# Substitutions in a minibinder against a ComF family protein

A helical tryptophan, accompanied by a phenylalanine on a loop, marks the binding site on this ComF family protein from an Actinomycetes bacterium. The starting design is a helical minibinder of 71 residues. All structures and effects on binding come from computational prediction, and none has been measured.

Target sequence: MSTMLSMRVWSRLLRQVVDLVVPQACLSCDTPGVLVCADCDSAIRATPGRARVIPAFVGAPLHVQSGVMGSPELLRVITAFKDGGRSEASSYLGTLLGGTVSAPAHHLVVPVPQSPGAYRRRGWFPLRDIARAANLDITESLTLRARHVDQASLSADERWSNVAGSMWVPPRRSTIIAGKSVIVFDDVITTGATMVEAARALYAAGARYVSGVTVAAMARRWPTYIANSQPPHDDTGRRQD

Starting binder: MKTEFQRKFDKWFPTLLKTYKEGKKKGLSDKEIKKALMKEIKKLDPEMPSPAAAYMAGYAFNYLEEKYFKK

Backbone model:
């Protein structure tokens, strides 16, 4: 009897035991036995993403395409993925992106950088996992400068000023970027400030054209405090993060 | 090739530098200096959208911090 056959039997039995003791639950609604249940998946995909154009105050207008519009269901999945360490969510999130970006022969896909502090805390880079799941080759050429203001109470204007000048392309990577069409990749777009800063840094490195892609787009209006945006009888409102 | 952003930044740099230095002399916080920079940018171009003015203020502040307060 081969080790593979024994492993298959034990793997099936082990899954059953784990389900009884530590049940697998939907990343969004906690429905047992699934990663993302059919109802939450339908809610997440209900509103396809729209193109957004951010004005050309740092260069050419920045066109950003998102896979879906944001939803409470999707926000819970992204939070579990990035903050909860549920790295298996990357396969699901990759399916939301997969049709938005083809593998273009003459484009580079550059992820928004993760800070060194975030990497040490998490031990991994979430955007790399999403890209891998979407079969998307990425070029990690953007770097964050050392320290940002991390106050959660920043106003919309403060968020724009805080991100400004925070990214750069190291000189050793600028030859890869120079003359290229570049797609900036991030998980979520809100105001667009991060995407604008990424575009500025890439244009400074000689990119010919910069556009963006995200898994999700949040509402275009100024962020509102949405502690009570949950469905009726939710046991908690939107957490204040 | 200079972008519209870079042209305006270069043109307004003497005013932005003066505002930054005055804020440092007065002991203003980073946040207060950024607000003062944004106010000057809006004076120089009243039609500039607030996100763009806030962005240029932050860009100017970080540029000047790097040039004058290397860490």
């Amino acid at each position: 009897m081969s080790t593979m056959l024994s492993m298959r039997v034990w793997s099936r039995l082990l899954r059953q035991v784990v389900d009884l003791v530590v049940p697998q639950a939907c990343l969004s609604c906690d429905t047992p036995g699934v990663l993302v249940c059919a109802d939450c998946d339908s809610a997440i995909r209900a509103t396809p993403g729209r193109a957004r154009v951010i004005p050309a105050f740092v260069g050419a207008p920045l066109h950003v395409q998102s896979g879906v519009m944001g939803s409470p269901e999707l926000l819970r999945v992204i939070t579990a993925f990035k903050d909860g360490g549920r790295s298996e969510a990357s396969s699901y999130l990759g399916t939301l992106l997969g049709g938005t970006v083809s593998a273009p022969a003459h484009h580079l896909v550059v992820p928004v950088p993760q800070s060194p502090g975030a990497y040490r805390r998490r031990g991994w880079f979430p955007l790399r996992d999403i890209a891998r799941a979407a079969n998307l080759d990425i070029t990690e050429s953007l770097t964050l400068r050392a320290r940002h203001v991390d106050q959660a109470s920043l106003s919309a204007d403060e968020r724009w000023s805080n991100v400004a000048g925070s990214m750069w392309v190291p000189p050793r990577r600028s030859t890869i970027i120079a003359g290229k069409s570049v797609i900036v990749f991030d998980d979520v777009i809100t105001t667009g400030a991060t995407m604008v800063e990424a575009a500025r840094a890439l244009y400074a490195a000689g990119a010919r054209y910069v556009s963006g892609v995200t898994v999700a787009a949040m509402a275009r209006r100024w962020p509102t405090y949405i502690a009570n945006s949950q469905p009726p009888h939710d046991d908690t409102g939107r957490r204040q993060d | 090739m200079k972008t519209e952003f870079q042209r305006k930044f270069d043109k307004w740099f003497p005013t932005l530098l003066k505002t930054y230095k005055e804020g440092k002399k007065k002991g203003l916080s980073d946040k207060e200096i950024k607000k003062a920079l944004m106010k000057e940018i809006k004076k120089l171009d009243p039609e500039m959208p607030s996100p763009a003015a806030a962005y240029m203020a932050g860009y100017a502040f970080n540029y000047l911090e790097e040039k004058y307060f290397k860490k």

The binder's third helix supplies most of the starting interface, facing target F57, V58, W160 and their neighbors. Its first helix also meets F57 and V58, while its second meets target D157 and E158. Each variant is built on and compared with the parent sequence, the best design up to that point. Substitutions always refer to the binder.

## Y55S

In the presence of Y55S, predicted binding is greatly diminished. In the parent, this third-helix tyrosine lies against target F57, V58, W160, A164, V196, E197 and R200, and hydrogen-bonds to E197. With serine, no reliable binding arrangement emerges. Serine retains a hydroxyl, but presumably lacks the reach and surface to fill this largely nonpolar pocket.

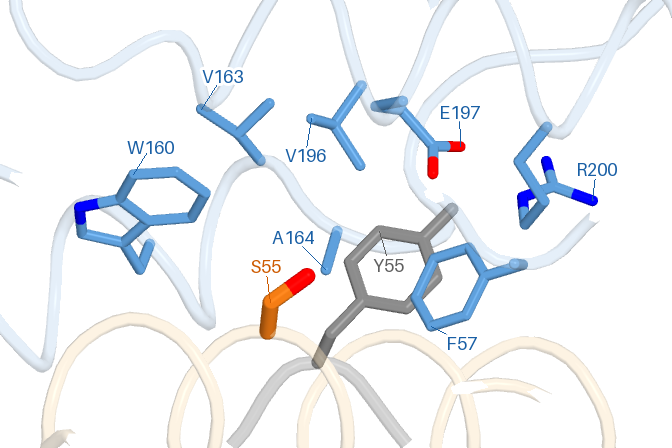
Y55S with target F57, W160, V196 and E197; in all close-ups the old side chain is gray, the new one orange and target residues blue. The close-ups each come from a single predicted structure, whose polar contacts are dashed; the description keeps to bonds found in a majority of the models.

## Y55E/Y59F

For Y55E/Y59F, the computed direction of binding is steeply downward. The variant alters both the pocket tyrosine and binder Y59, which sits one turn along the helix against target G165 and R200. The complex can no longer be modelled with confidence. A carboxylate among nonpolar groups and near target E197 is a plausible cause, although the two substitutions cannot be separated.

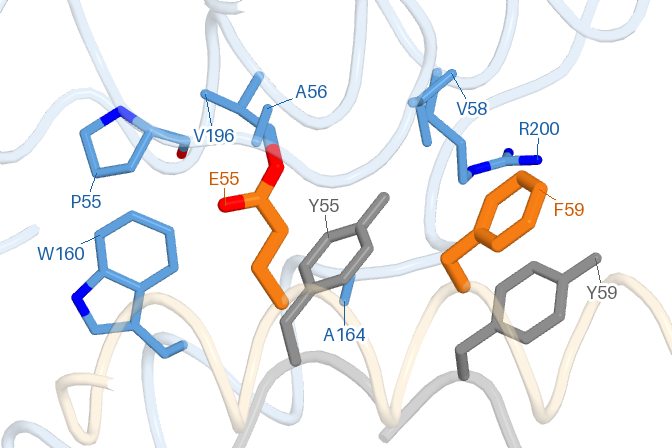
Y55E/Y59F with target V58, W160, A164, V196 and R200.

## G58S

As a result of G58S, predicted affinity is lost. This third-helix glycine only grazes target S161 and A164. Serine also brushes target W160 and Y225, and the binder shifts position.

Binder T3, F5 and K34 gain contacts with target Y203, R200 and S161, respectively. However, the salt bridge from binder K31 to target E158 disappears, as does the packing of binder P51 and A54 on target W160 and D157. The helix probably approaches too closely here to accommodate even a small side chain.

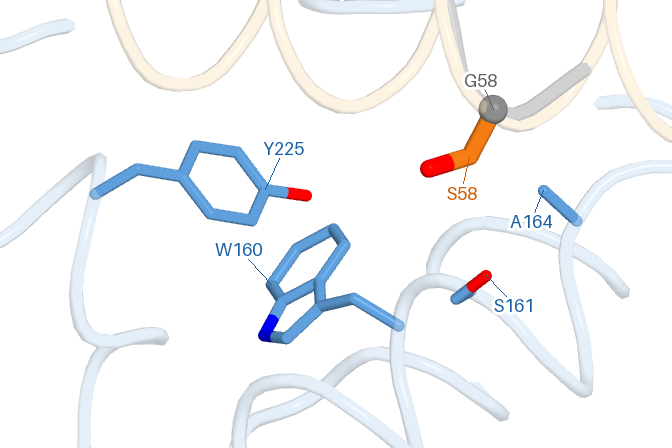
G58S with target W160, S161, A164 and Y225, the old binder overlaid on the new pose.

## Y59K

For the Y59K variant, modelled affinity declines sharply. The ring that rested on target G165 and R200 gives way to a flexible cation, and no dependable pose is found. Lost packing and repulsion from R200 may both contribute.

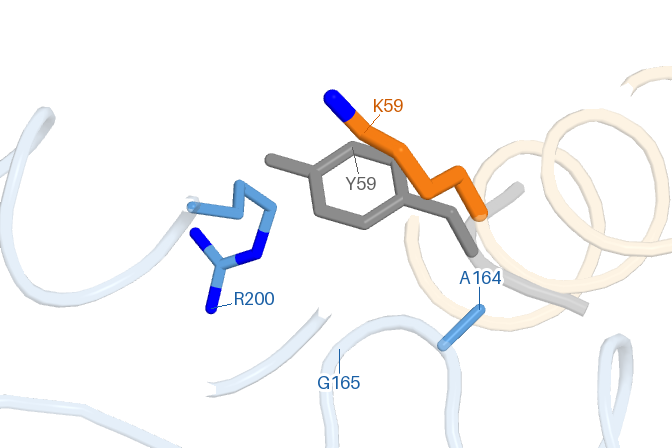
Y59K with target A164, G165 and R200.

## S50L

Grafting S50L onto the parent sequence leaves its predicted grip essentially unchanged. Serine on the third helix makes only glancing contact with target D157, and leucine finds no stable partner. The added nonpolar surface apparently goes unused.

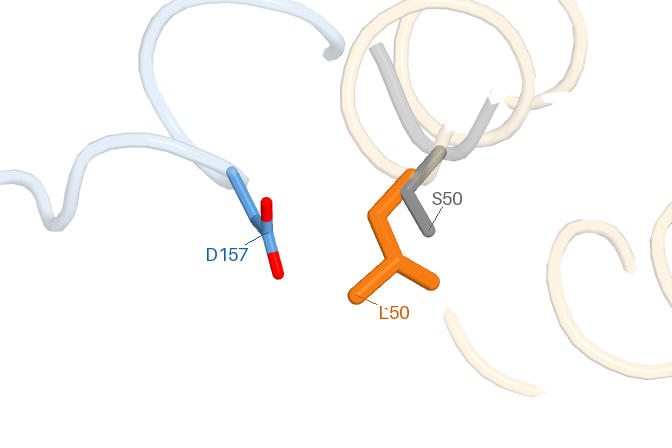
S50L with target D157.

## Y59S

Relative to the parent sequence, Y59S weakens the computed association. Serine gives up the packing on target G165 and R200 and merely skims A164. The penalty is smaller than with lysine, which suggests that removing the ring is costly and that a positive charge adds to the cost.

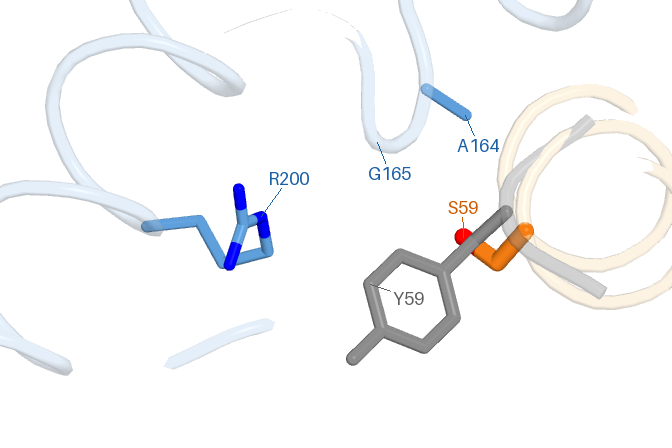
Y59S with target A164, G165 and R200.

## K31R/A52D

With K31R/A52D present, predicted binding appears enhanced. On the second helix, arginine preserves the salt bridge that lysine made with target E158. On the third, aspartate contacts target F57, as alanine did. Binder M48 and M56 now also pack on F57. Fuller enclosure of that ring may explain the gain, but neither substitution can be credited alone. This variant becomes the parent sequence.

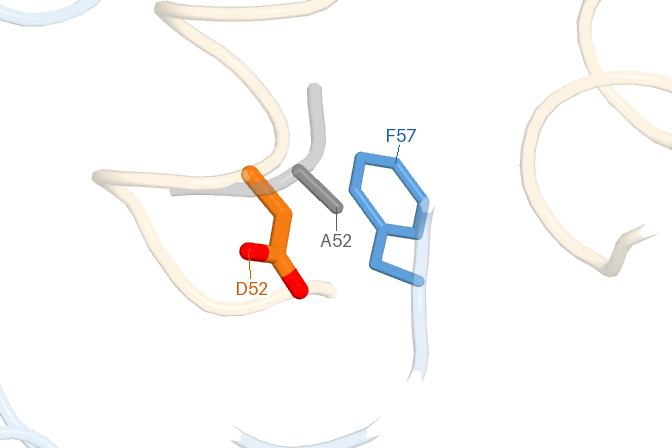
The A52D substitution with target F57.

## R31H/K34N

R31H/K34N moves predicted binding downward. Histidine still touches target E158 but forms no salt bridge. Nearby on the second helix, lysine lightly contacted target S161 and N162, whereas asparagine brushes only S161. A new hydrogen bond from binder N62 to target R147 does not compensate. Removing two positive charges near an acidic patch is a likely explanation, though the share of each is unknown.

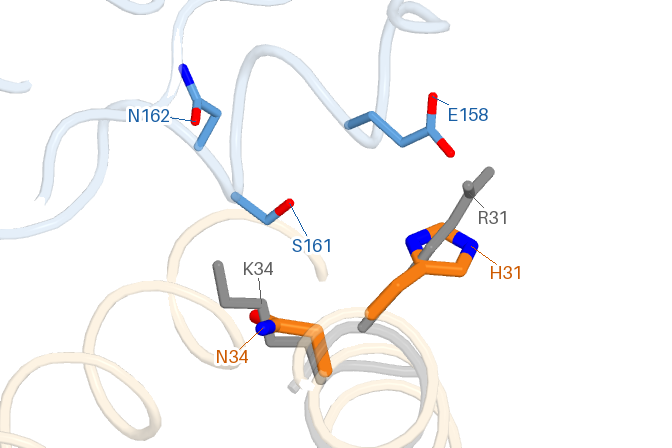
R31H/K34N with target E158, S161 and N162.

## M56E

M56E brings a large loss of predicted affinity. The third-helix methionine packs on target F57, while glutamate makes no lasting target contact, and binder M48 also loses touch with F57. Binder M38 gains packing on target D157 and binder E66 gains a salt bridge to target R145, without rescuing the variant. The inference is that F57 needs a nonpolar partner at this position.

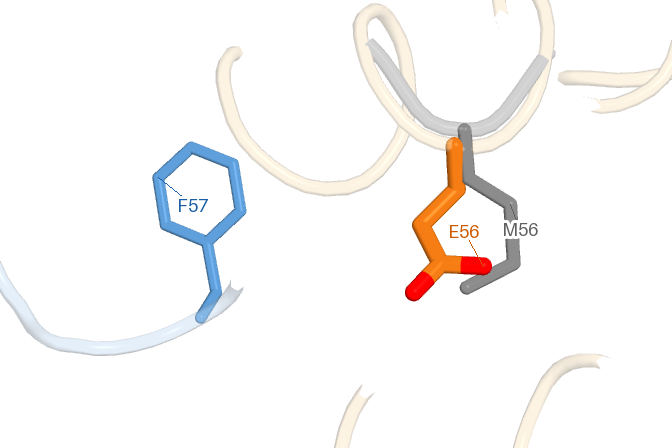
M56E with target F57.

## T3S

For the T3S variant, computed affinity improves. Threonine and serine both pack on target V58 from a loop at the binder's N-terminus, so the contacts do not explain the gain. T3S joins K31R/A52D in the parent sequence.

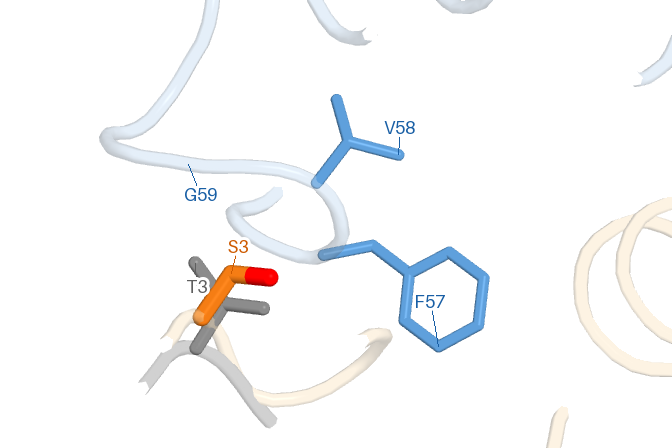
T3S with target F57, V58 and G59.

## R31M/D52E

Introducing R31M/D52E loosens the binder's modelled grip. Methionine lies against target E158 but cannot pair with its charge, while glutamate keeps the contact with target F57. The binder's N-terminal region also loses interactions: S3 with target V58, E4 with target F57, and the backbone hydrogen bond from F5 to F57. Both variants that remove the E158 salt bridge by replacing residue 31 thus fare worse, although each carries a second substitution.

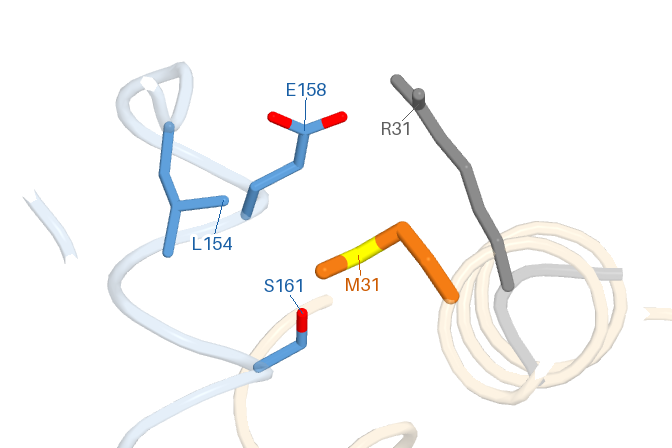
The R31M substitution with target L154, E158 and S161.

## D52M

Compared with the parent sequence, D52M strengthens the predicted association. Aspartate contacted only target F57, whereas methionine spans F57 and W160, though binder M48 no longer packs on F57. A long, flexible, nonpolar side chain plausibly suits these two rings better than a carboxylate does. The earlier gain with A52D therefore need not reflect any preference for charge. D52M is carried forward.

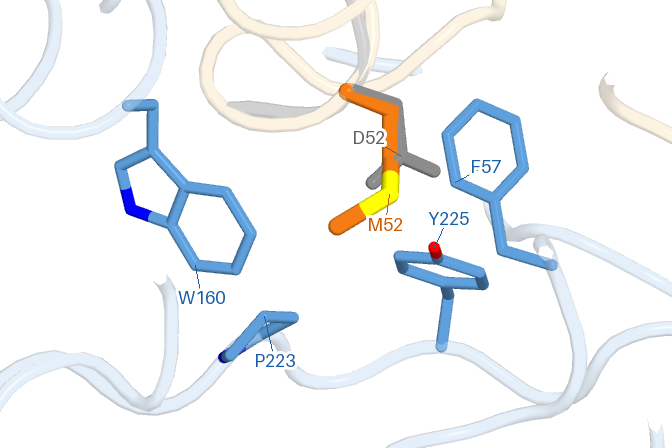
D52M with target F57, W160, P223 and Y225, the old binder overlaid on the new pose.

## E66D

In the presence of E66D, predicted binding appears unaffected. Glutamate, late in the third helix, now makes only marginal contact with target R145, and aspartate forms a salt bridge with it. Such an ion pair may yield little because it competes with water at the edge of the interface.

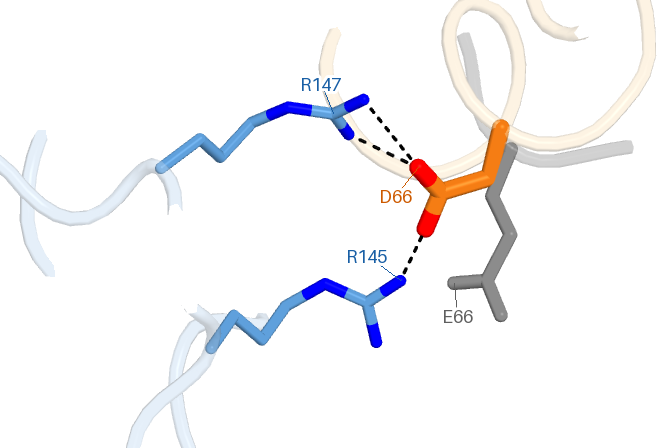
E66D with target R145 and R147.

## F13Y

For F13Y, computed binding shows no clear movement. Neither ring at this first-helix position maintains contact with the target, so the added hydroxyl presumably has nothing there to engage.

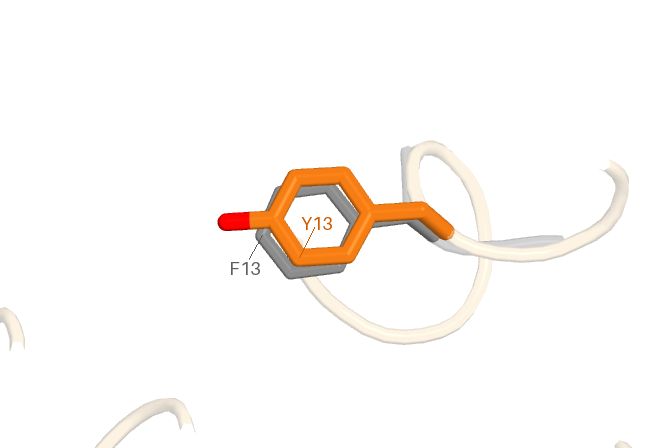
F13Y, with no target residue near enough to be drawn.

## K34R

With K34R, predicted affinity is neither gained nor lost to any clear degree. In the current parent, lysine hydrogen-bonds to target N162, while arginine only grazes S161. That hydrogen bond seems dispensable, at least when the positive charge is retained.

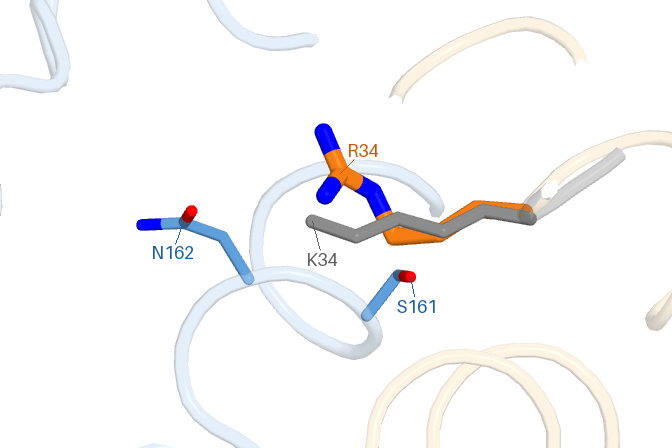
K34R with target S161 and N162.

## M38F/E66D

For the M38F/E66D variant, modelled affinity holds roughly steady. The second-helix methionine packs on target D157, a contact that phenylalanine does not sustain, and binder K34 loses its hydrogen bond to target N162. Aspartate forms salt bridges with both target R145 and R147. These changes may offset one another or may each be minor, as E66D alone was.

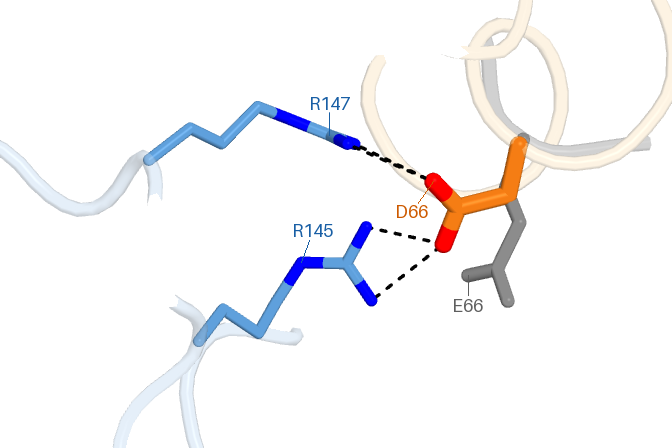
The E66D substitution with target R145 and R147.

## The final design

The best design carries T3S/K31R/A52M, with residue 52 reached by way of aspartate. Its interface is modelled with confidence, and its predicted binding is far better than that of the starting design.

Final binder: MKSEFQRKFDKWFPTLLKTYKEGKKKGLSDREIKKALMKEIKKLDPEMPSPMAAYMAGYAFNYLEEKYFKK

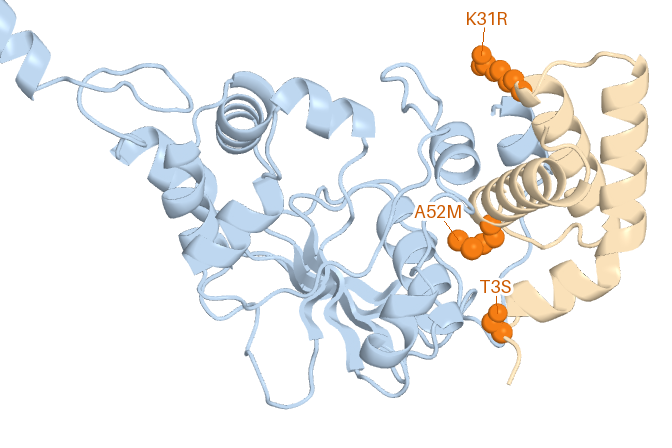
The final complex, with the target pale blue, the binder pale orange and side chains that differ from the start as orange spheres.

## What the target wants from a binder

The predictions favor an interface carried by the binder's third helix. Y55 provides a large aromatic ring for the pocket around target W160 and V196, with a hydroxyl for E197, and Y59 covers target G165 and R200. Methionines at binder positions 52 and 56 supply nonpolar packing on target F57, with M52 also reaching W160. Between the tyrosines, glycine is preferred to serine at position 58.

Around this core, the models favor a cation at binder position 31 facing target E158, on the evidence of paired substitutions. They also prefer serine to threonine at position 3, for reasons that remain unclear.

The predictions argue against small or charged replacements for either tyrosine, an acid at position 56 and added bulk at position 58. The changes tried at binder positions 13, 38, 50 and 66, along with K34R, offer no clear computed benefit, even where they add salt bridges.